Client: The target is a DUF7552 domain-containing protein from Halorubellus.

Target sequence: MAATANSSPGSPSLCSLRRRVEALAAPDGAFVVATVDTGIRPVPAAGLRFDSPGAAREAAALTEAYRRALRRYDSRLPRYDVVARRDSCSRR

Starting binder: SVTVKELKRKVARLRKRAPGMPAAKRAASRVKRIERLLKSGEISSYVGQDLKTDLDQFIQTLANALA

This is the structural model for those sequences.
């Protein structure tokens, strides 16, 4: 992992990780990122869908990285196990 | 999008329904932390919204468990 010296004010790694998750998304996709136990759609992938299990798995990994970085600001952020899951019931 | 004011109200309601629930007390602390970070400028409004949304989801999970 490398950060640029010219990062804008704020949280550059959070912005980069969210952008990467959003770039994987496809509005009509059948897959989502959800928590194993409760089925919560956690930030930043909440509201996003993915076209393939591979894209969703990558988004899940990026979601965990995002939430790890976010925990630096909120140490009590829940530690969810997130997975890629087919969700055909919620197609738009 | 959920506001700090709404989160404070939801936490207060949760704590009234389940006095002494440690998770509800932690949620109250999280609201105060998010508010402080936004006021100080340590986080952007964009990041702040993600923290507020995550907390709202967590509060809803606790409320559902009490139902």
């Amino acid at each position: 992992m490398a950060a640029t010296a010219n990062s804008s004010p704020g949280s550059p790694s959070l912005c980069s990780l969210r952008r990467r998750v959003e770039a994987l998304a496809a509005p009509d996709g059948a897959f989502v990122v959800a928590t194993v136990d409760t089925g919560i759609r956690p930030v930043p992938a909440a509201g996003l869908r993915f076209d393939s299990p591979g894209a969703a798995r990558e988004a899940a990994a990026l979601t965990e990285a995002y939430r790890r970085a976010l925990r630096r600001y909120d140490s009590r952020l829940p530690r969810y196990d997130v997975v890629a899951r087919r969700d055909s019931c919620s197609r738009r | 999008s959920v506001t700090v004011k709404e989160l404070k109200r939801k936490v207060a309601r949760l704590r009234k329904r389940a006095p002494g629930m440690p998770a509800a007390k932690r949620a109250a602390s999280r609201v105060k932390r998010i508010e402080r970070l936004l006021k100080s400028g340590e986080i952007s409004s964009y990041v702040g919204q993600d923290l507020k949304t995550d907390l709202d989801q967590f509060i809803q999970t606790l409320a559902n468990a009490l139902a």

Consultant: Every structure and outcome here is predicted, and none is measured.

Client: Is Y46F/D54N expected to be deleterious to binding?

Consultant: Yes, it is predicted to be deleterious. Both positions lie in the binder's third helix. Tyr46 hydrogen-bonds to the target's Arg18 and Glu22, whereas phenylalanine, lacking the hydroxyl, only grazes Arg18. Binder Asp54 forms a salt bridge with target Arg67, which neutral asparagine reduces to a hydrogen bond. Either loss could matter, so the starting binder remains the working design.

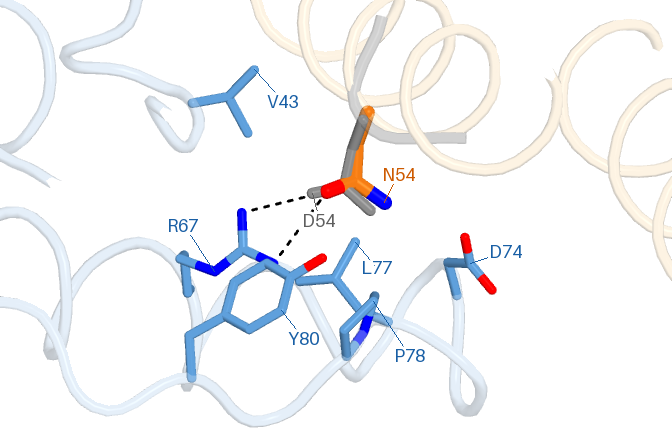
D54N near target Val43, Arg67 and Leu77, with the old side chain gray, the new one orange and target residues blue. Dashes in these pictures mark polar contacts in a single prediction; some don't hold up in repeat predictions, and the text doesn't count them.

Client: What happens to binding with R33Y/T61M?

Consultant: Predicted binding gets much weaker. Arg33, in the binder's second helix, hydrogen-bonds to the backbone of target Tyr73. Tyrosine instead lies against the target's Asp74 and Arg76, while binder Arg26 loses Arg76. In the third helix, Met61 reaches target Thr38 and Ile40, but the added packing does not rescue the pair.

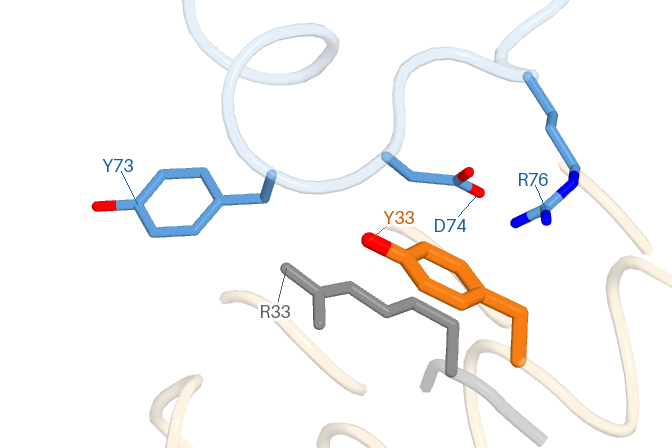
R33Y beside target Tyr73, Asp74 and Arg76.

Client: Might Q57Y/F58T be expected to bind more poorly?

Consultant: Yes, poorer binding is expected. In the binder's third helix, Gln57 hydrogen-bonds to the backbone of target Arg41, and Phe58 rests against target Pro78. Tyrosine loses that bond, and small threonine hardly reaches the proline. Aromatic rings pack well on proline, so both replacements plausibly cost something.

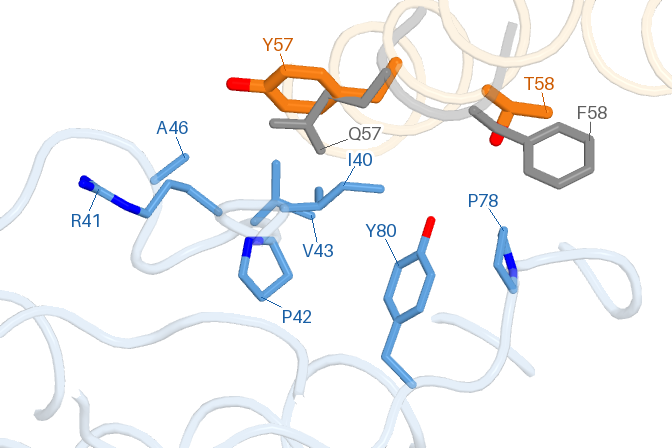
Q57Y/F58T near target Arg41, Ala46 and Pro78.

Client: Relative to the working design, would R30K/Q57E raise or lower binding?

Consultant: The prediction is that it lowers it sharply. Arg30, in the binder's second helix, packs against the target's Asp74 and Arg76 and forms a salt bridge with Asp74. Lysine keeps the bridge and bonds to the Arg76 backbone, but loses the packing. Binder Glu57 loses the bond to target Arg41. This candidate cannot separate the two effects.

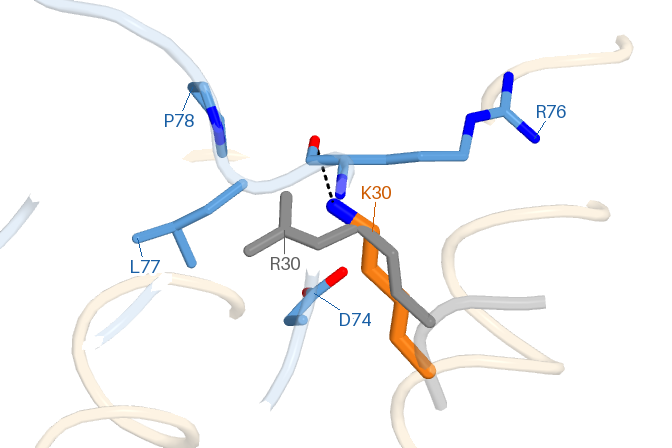
R30K beside target Asp74 and Arg76.

Client: Is Y46F alone expected to be deleterious?

Consultant: No, it is predicted to be about neutral, and the working design stays. Binder Phe46 still packs on target Arg18, without the hydrogen bonds to Arg18 and Glu22. The hydroxyl therefore seems dispensable, which points to D54N, and its lost salt bridge, as the likelier problem in the earlier pair.

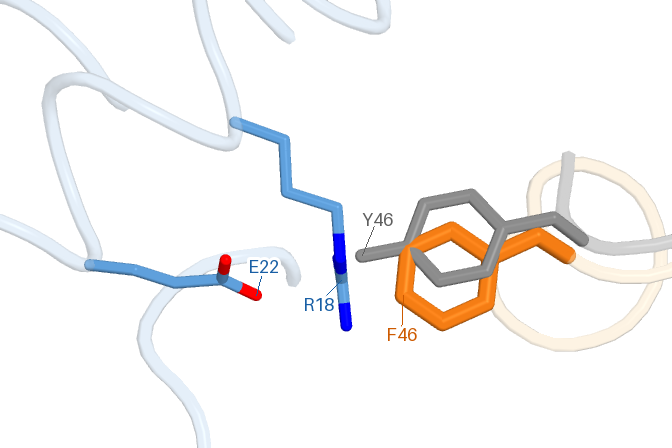
Y46F beside target Arg18 and Glu22.

Client: What happens if we go with R30M?

Consultant: Predicted binding gets far weaker. No reliable bound arrangement emerges, so there are no new contacts to describe. Methionine is long and flexible but uncharged, and cannot reproduce the salt bridge from binder Arg30 to target Asp74.

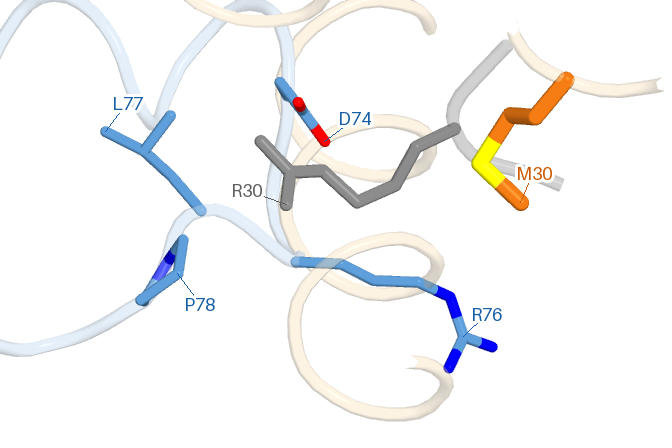
R30M laid onto the earlier design's pose, near target Asp74 and Arg76.

Client: Might R30P bind more poorly?

Consultant: Yes, much poorer binding is expected, again without a dependable placement on the target. Proline removes the charge and reach that binder Arg30 offers target Asp74, and it may also distort the second helix.

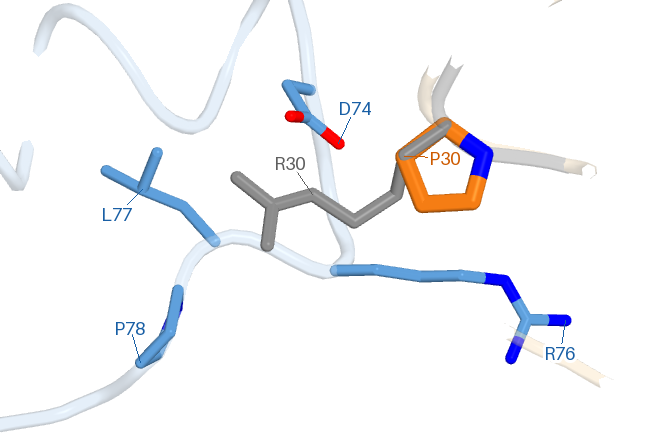
R30P laid onto the earlier design's pose, near target Asp74 and Arg76.

Client: Would E42L/D50Q raise or lower binding?

Consultant: It is predicted to lower it greatly. Asp50, in the binder's third helix, forms a salt bridge with target Arg18 and a hydrogen bond with Tyr66. Glutamine hydrogen-bonds to both, but the charge pairing goes and the binder shifts. Binder loop residue Glu42 only brushes target Tyr73, and leucine finds no lasting partner. I suspect the lost salt bridge, though neither replacement is isolated.

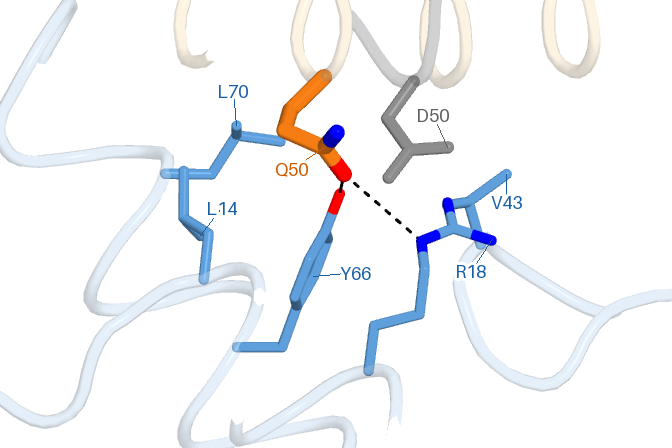
D50Q among target Leu14, Arg18 and Tyr66.

Client: Is Q57E alone expected to be deleterious?

Consultant: Yes, strongly so in the prediction. Binder Glu57 merely skims the target's Ile40, Arg41 and Pro42, and the backbone bond is gone. Glutamine's amide can donate a hydrogen bond and charged glutamate cannot, which may explain why so similar a shape fares so badly. This replacement could also account for the R30K/Q57E result, leaving lysine's effect unknown.

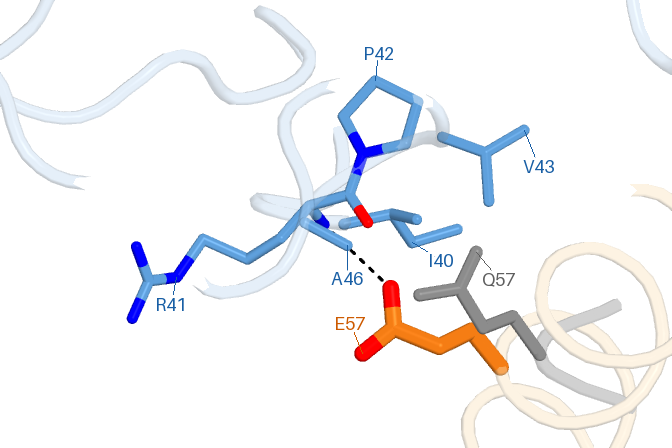
Q57E beside target Ile40, Arg41 and Pro42.

Client: What happens to binding with R30Q/E42H?

Consultant: It is predicted to get much weaker. Binder Gln30 touches and hydrogen-bonds to target Asp74, but has neither the salt bridge nor the packing on Arg76. Binder His42 stays as marginal to target Tyr73 as glutamate is, so position 30 is the likelier cause.

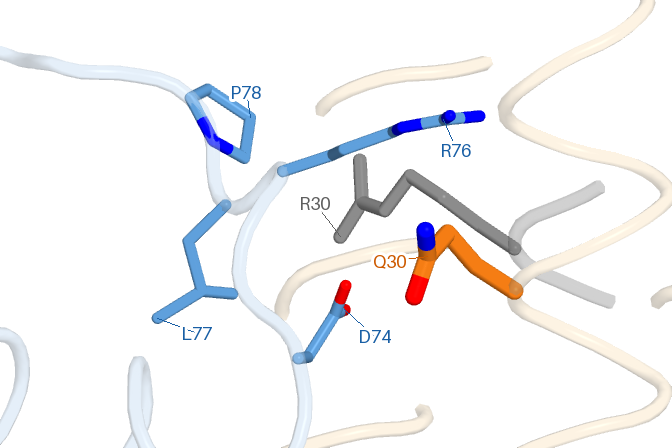
R30Q near target Asp74 and Arg76.

Client: Might Y46D/V47F bind more poorly?

Consultant: Yes, far poorer binding is expected, and the binder has no trustworthy position. Aspartate removes the binder's ring from target Arg18 and could put a negative charge near Glu22. Next along the third helix, Val47 packs on target Leu14, where rigid phenylalanine may not fit. Both explanations are conjecture.

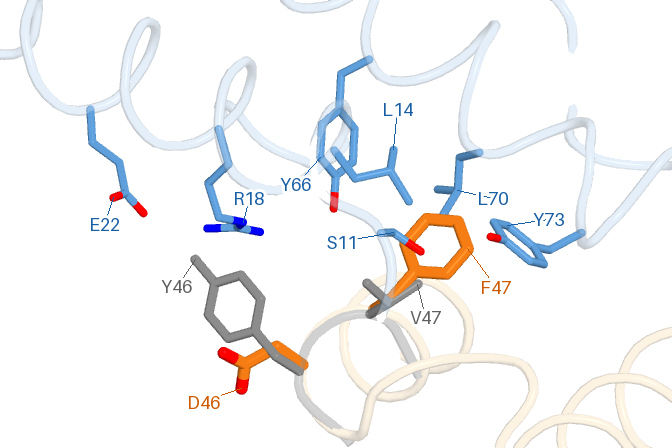
Y46D/V47F laid onto the earlier design's pose, near target Leu14, Arg18 and Glu22.

Client: Would T61L raise or lower binding?

Consultant: Raise it, according to the prediction. Binder Thr61 scarcely reaches target Ile40, whereas leucine packs against Thr38, Ile40 and Tyr80. A larger nonpolar side chain seems to suit this patch, and methionine's similar reach suggests that R33Y was the liability in that earlier pair. Binder Arg30 also gains contact with target Leu77. This candidate becomes the working design.

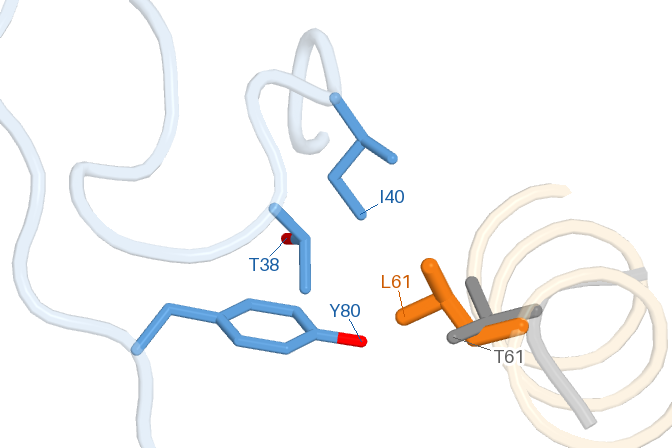
T61L beside target Thr38, Ile40 and Tyr80.

Client: Is I43L/D54Q expected to be deleterious?

Consultant: Yes, it is predicted to be very deleterious, with no convincing complex. Ile43, in the binder's loop, packs on target Tyr73, and leucine's different branching could disturb that fit. Glutamine at binder position 54 gives up the salt bridge to target Arg67. That echoes the candidate with D54N, but neither tests the position alone.

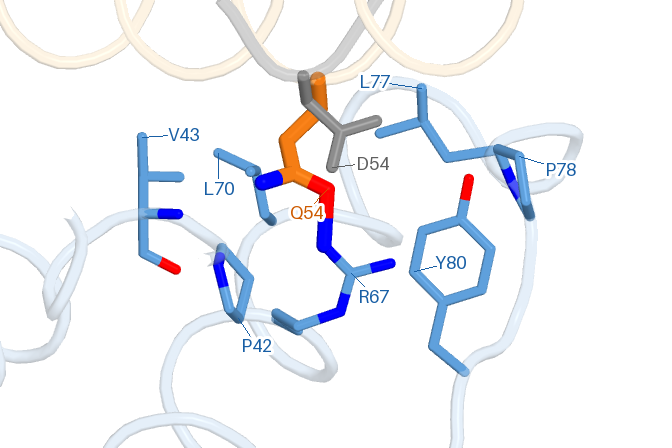
D54Q near target Val43, Arg67 and Leu77.

Client: What happens if we go with Y46W/V47M?

Consultant: Predicted binding improves. In the working design, binder Tyr46 no longer holds a steady contact, but tryptophan spreads across the target's Leu14, Cys15, Arg18 and Tyr66. Binder Met47 keeps valine's contact with target Leu14 and adds Tyr73. A broad ring and a flexible nonpolar chain probably cover this helical surface better, even though binder Asp50 loses its packing on Tyr66. The credit belongs to the pair, which joins T61L in the working design.

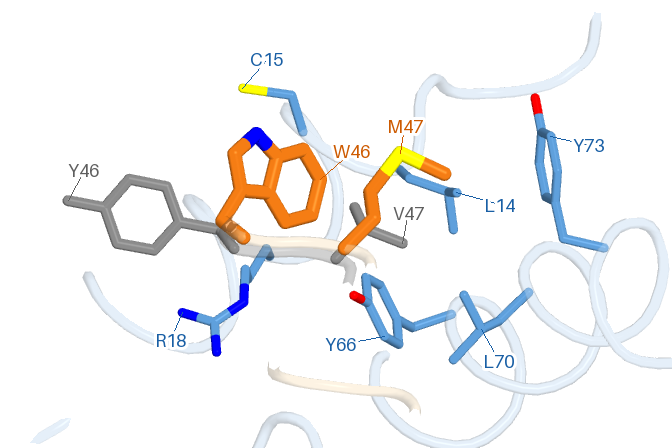
Y46W/V47M against target Leu14, Cys15, Arg18, Tyr66 and Tyr73.

Client: Might R26I/R30N bind more poorly?

Consultant: Yes, much poorer binding is expected, with no well-defined docking. Arg26, in the binder's second helix, packs on target Arg76 despite their like charges, and isoleucine may be too short to do so. Asparagine at binder position 30 cannot form the salt bridge to target Asp74. Their separate contributions are unknown.

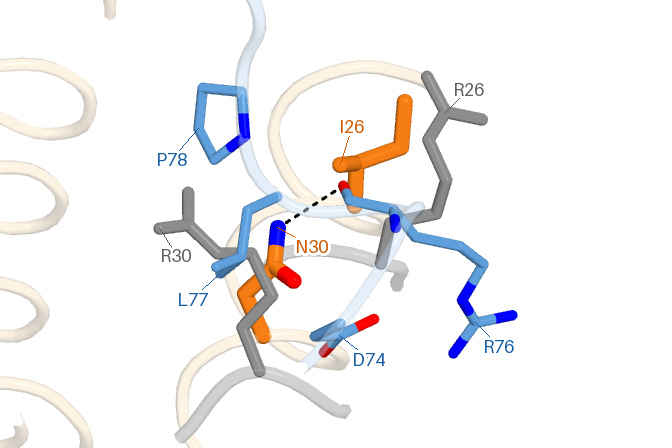
R26I/R30N near target Asp74 and Arg76.

Client: Relative to the working design, would R30Q alone raise or lower binding?

Consultant: It is predicted to lower it steeply, leaving the binder's placement uncertain. Binder Arg30 here packs against the target's Asp74, Arg76 and Leu77, besides pairing its charge with Asp74. With no second replacement to blame, a neutral amide appears to be an inadequate substitute.

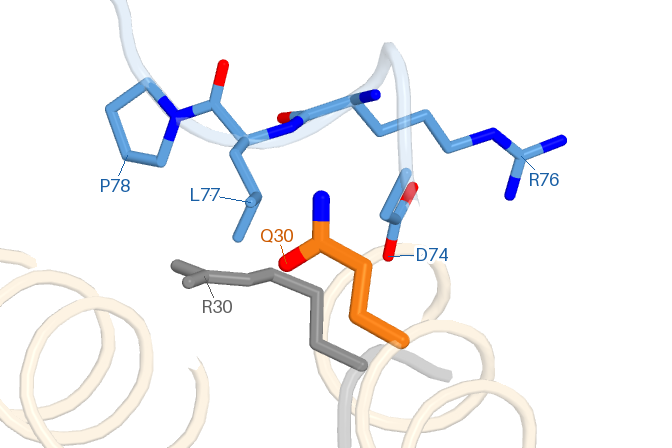
R30Q beside target Asp74, Arg76 and Leu77.

Client: Is R30M expected to be deleterious in this working design?

Consultant: Yes, severely, and again no credible complex is predicted. The extra packing along the binder's third helix apparently cannot make up for losing Arg30's hold on the target loop around Asp74.

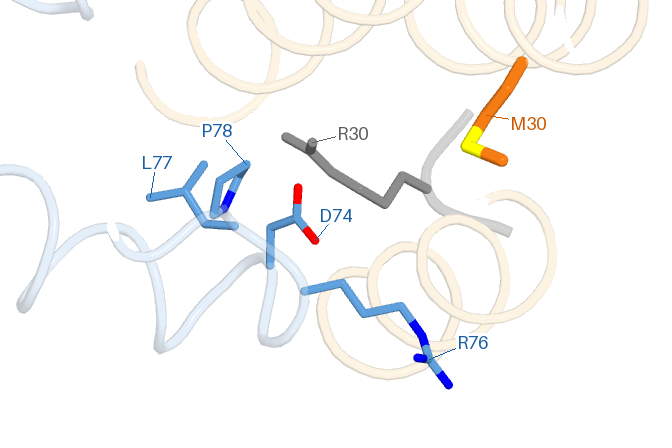
R30M laid onto the earlier design's pose, near target Asp74, Arg76 and Leu77.

Client: What happens to binding with I43A/Q57P?

Consultant: It gets far weaker in the prediction, which settles on no reliable arrangement. Alanine at binder position 43 is probably too small to cover target Tyr73. Proline at 57 cannot supply the bond to the backbone of target Arg41 and may kink the third helix. Either could be enough.

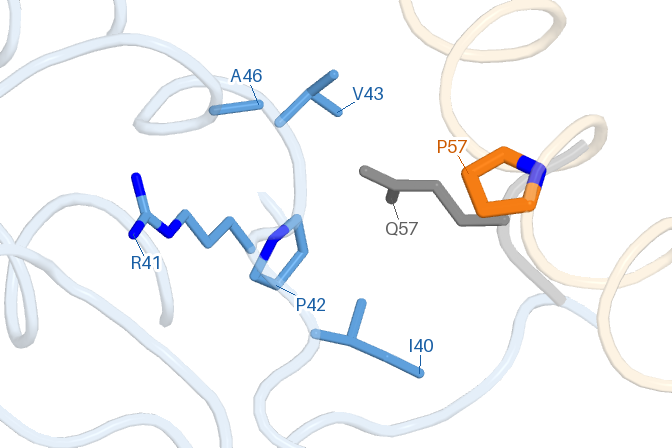
Q57P near target Ile40, Arg41 and Pro42.

Client: Might Q57F bind more poorly?

Consultant: Yes, far poorer binding is expected. Binder Phe57 packs on target Ala46 but gives up the bond to the Arg41 backbone, and binder Arg30 loses target Leu77. Together with the other replacements at 57, this suggests that a well-placed hydrogen bond matters more here than bulk.

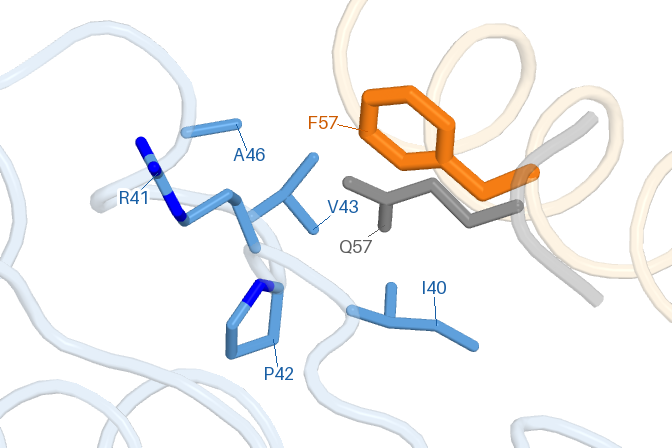
Q57F near target Arg41 and Ala46.

Client: Which design comes out best overall?

Consultant: The one carrying Y46W/V47M/T61L. It is predicted to bind better than the starting binder, and its interface is modelled with confidence, although Leu61 now packs steadily only on target Thr38.

Final binder: SVTVKELKRKVARLRKRAPGMPAAKRAASRVKRIERLLKSGEISSWMGQDLKTDLDQFIQLLANALA

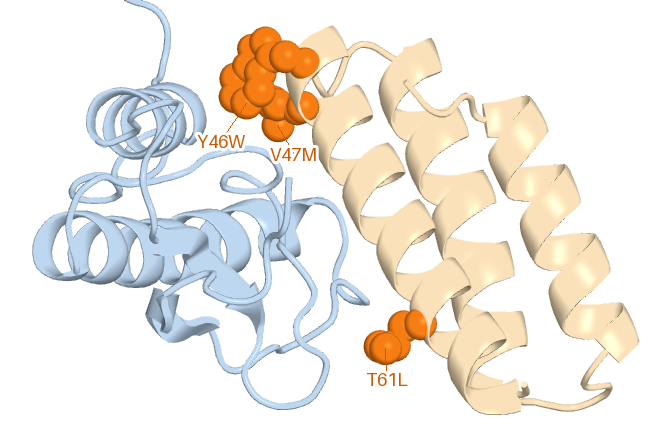
The whole final complex, with the target pale blue, the binder pale orange and side chains that differ from the start as orange spheres.

Client: What does this target want from a binder?

Consultant: The predictions favor keeping the polar anchors and enlarging the nonpolar contacts around them. Single replacements make the clearest case for binder Arg30, paired with target Asp74, and binder Gln57, bonded to the Arg41 backbone. Paired replacements suggest keeping binder Asp50 and Asp54 opposite target Arg18 and Arg67, and, more tentatively, binder Arg26 on Arg76, Arg33 and Ile43 on Tyr73, and Phe58 on Pro78.

The predicted gains come from leucine at binder position 61, by target Thr38, and from tryptophan at 46 together with methionine at 47, around target Leu14. The predictions argue against neutralizing the salt bridges, putting an acid or an aromatic ring at 57, or introducing proline into the binding helices.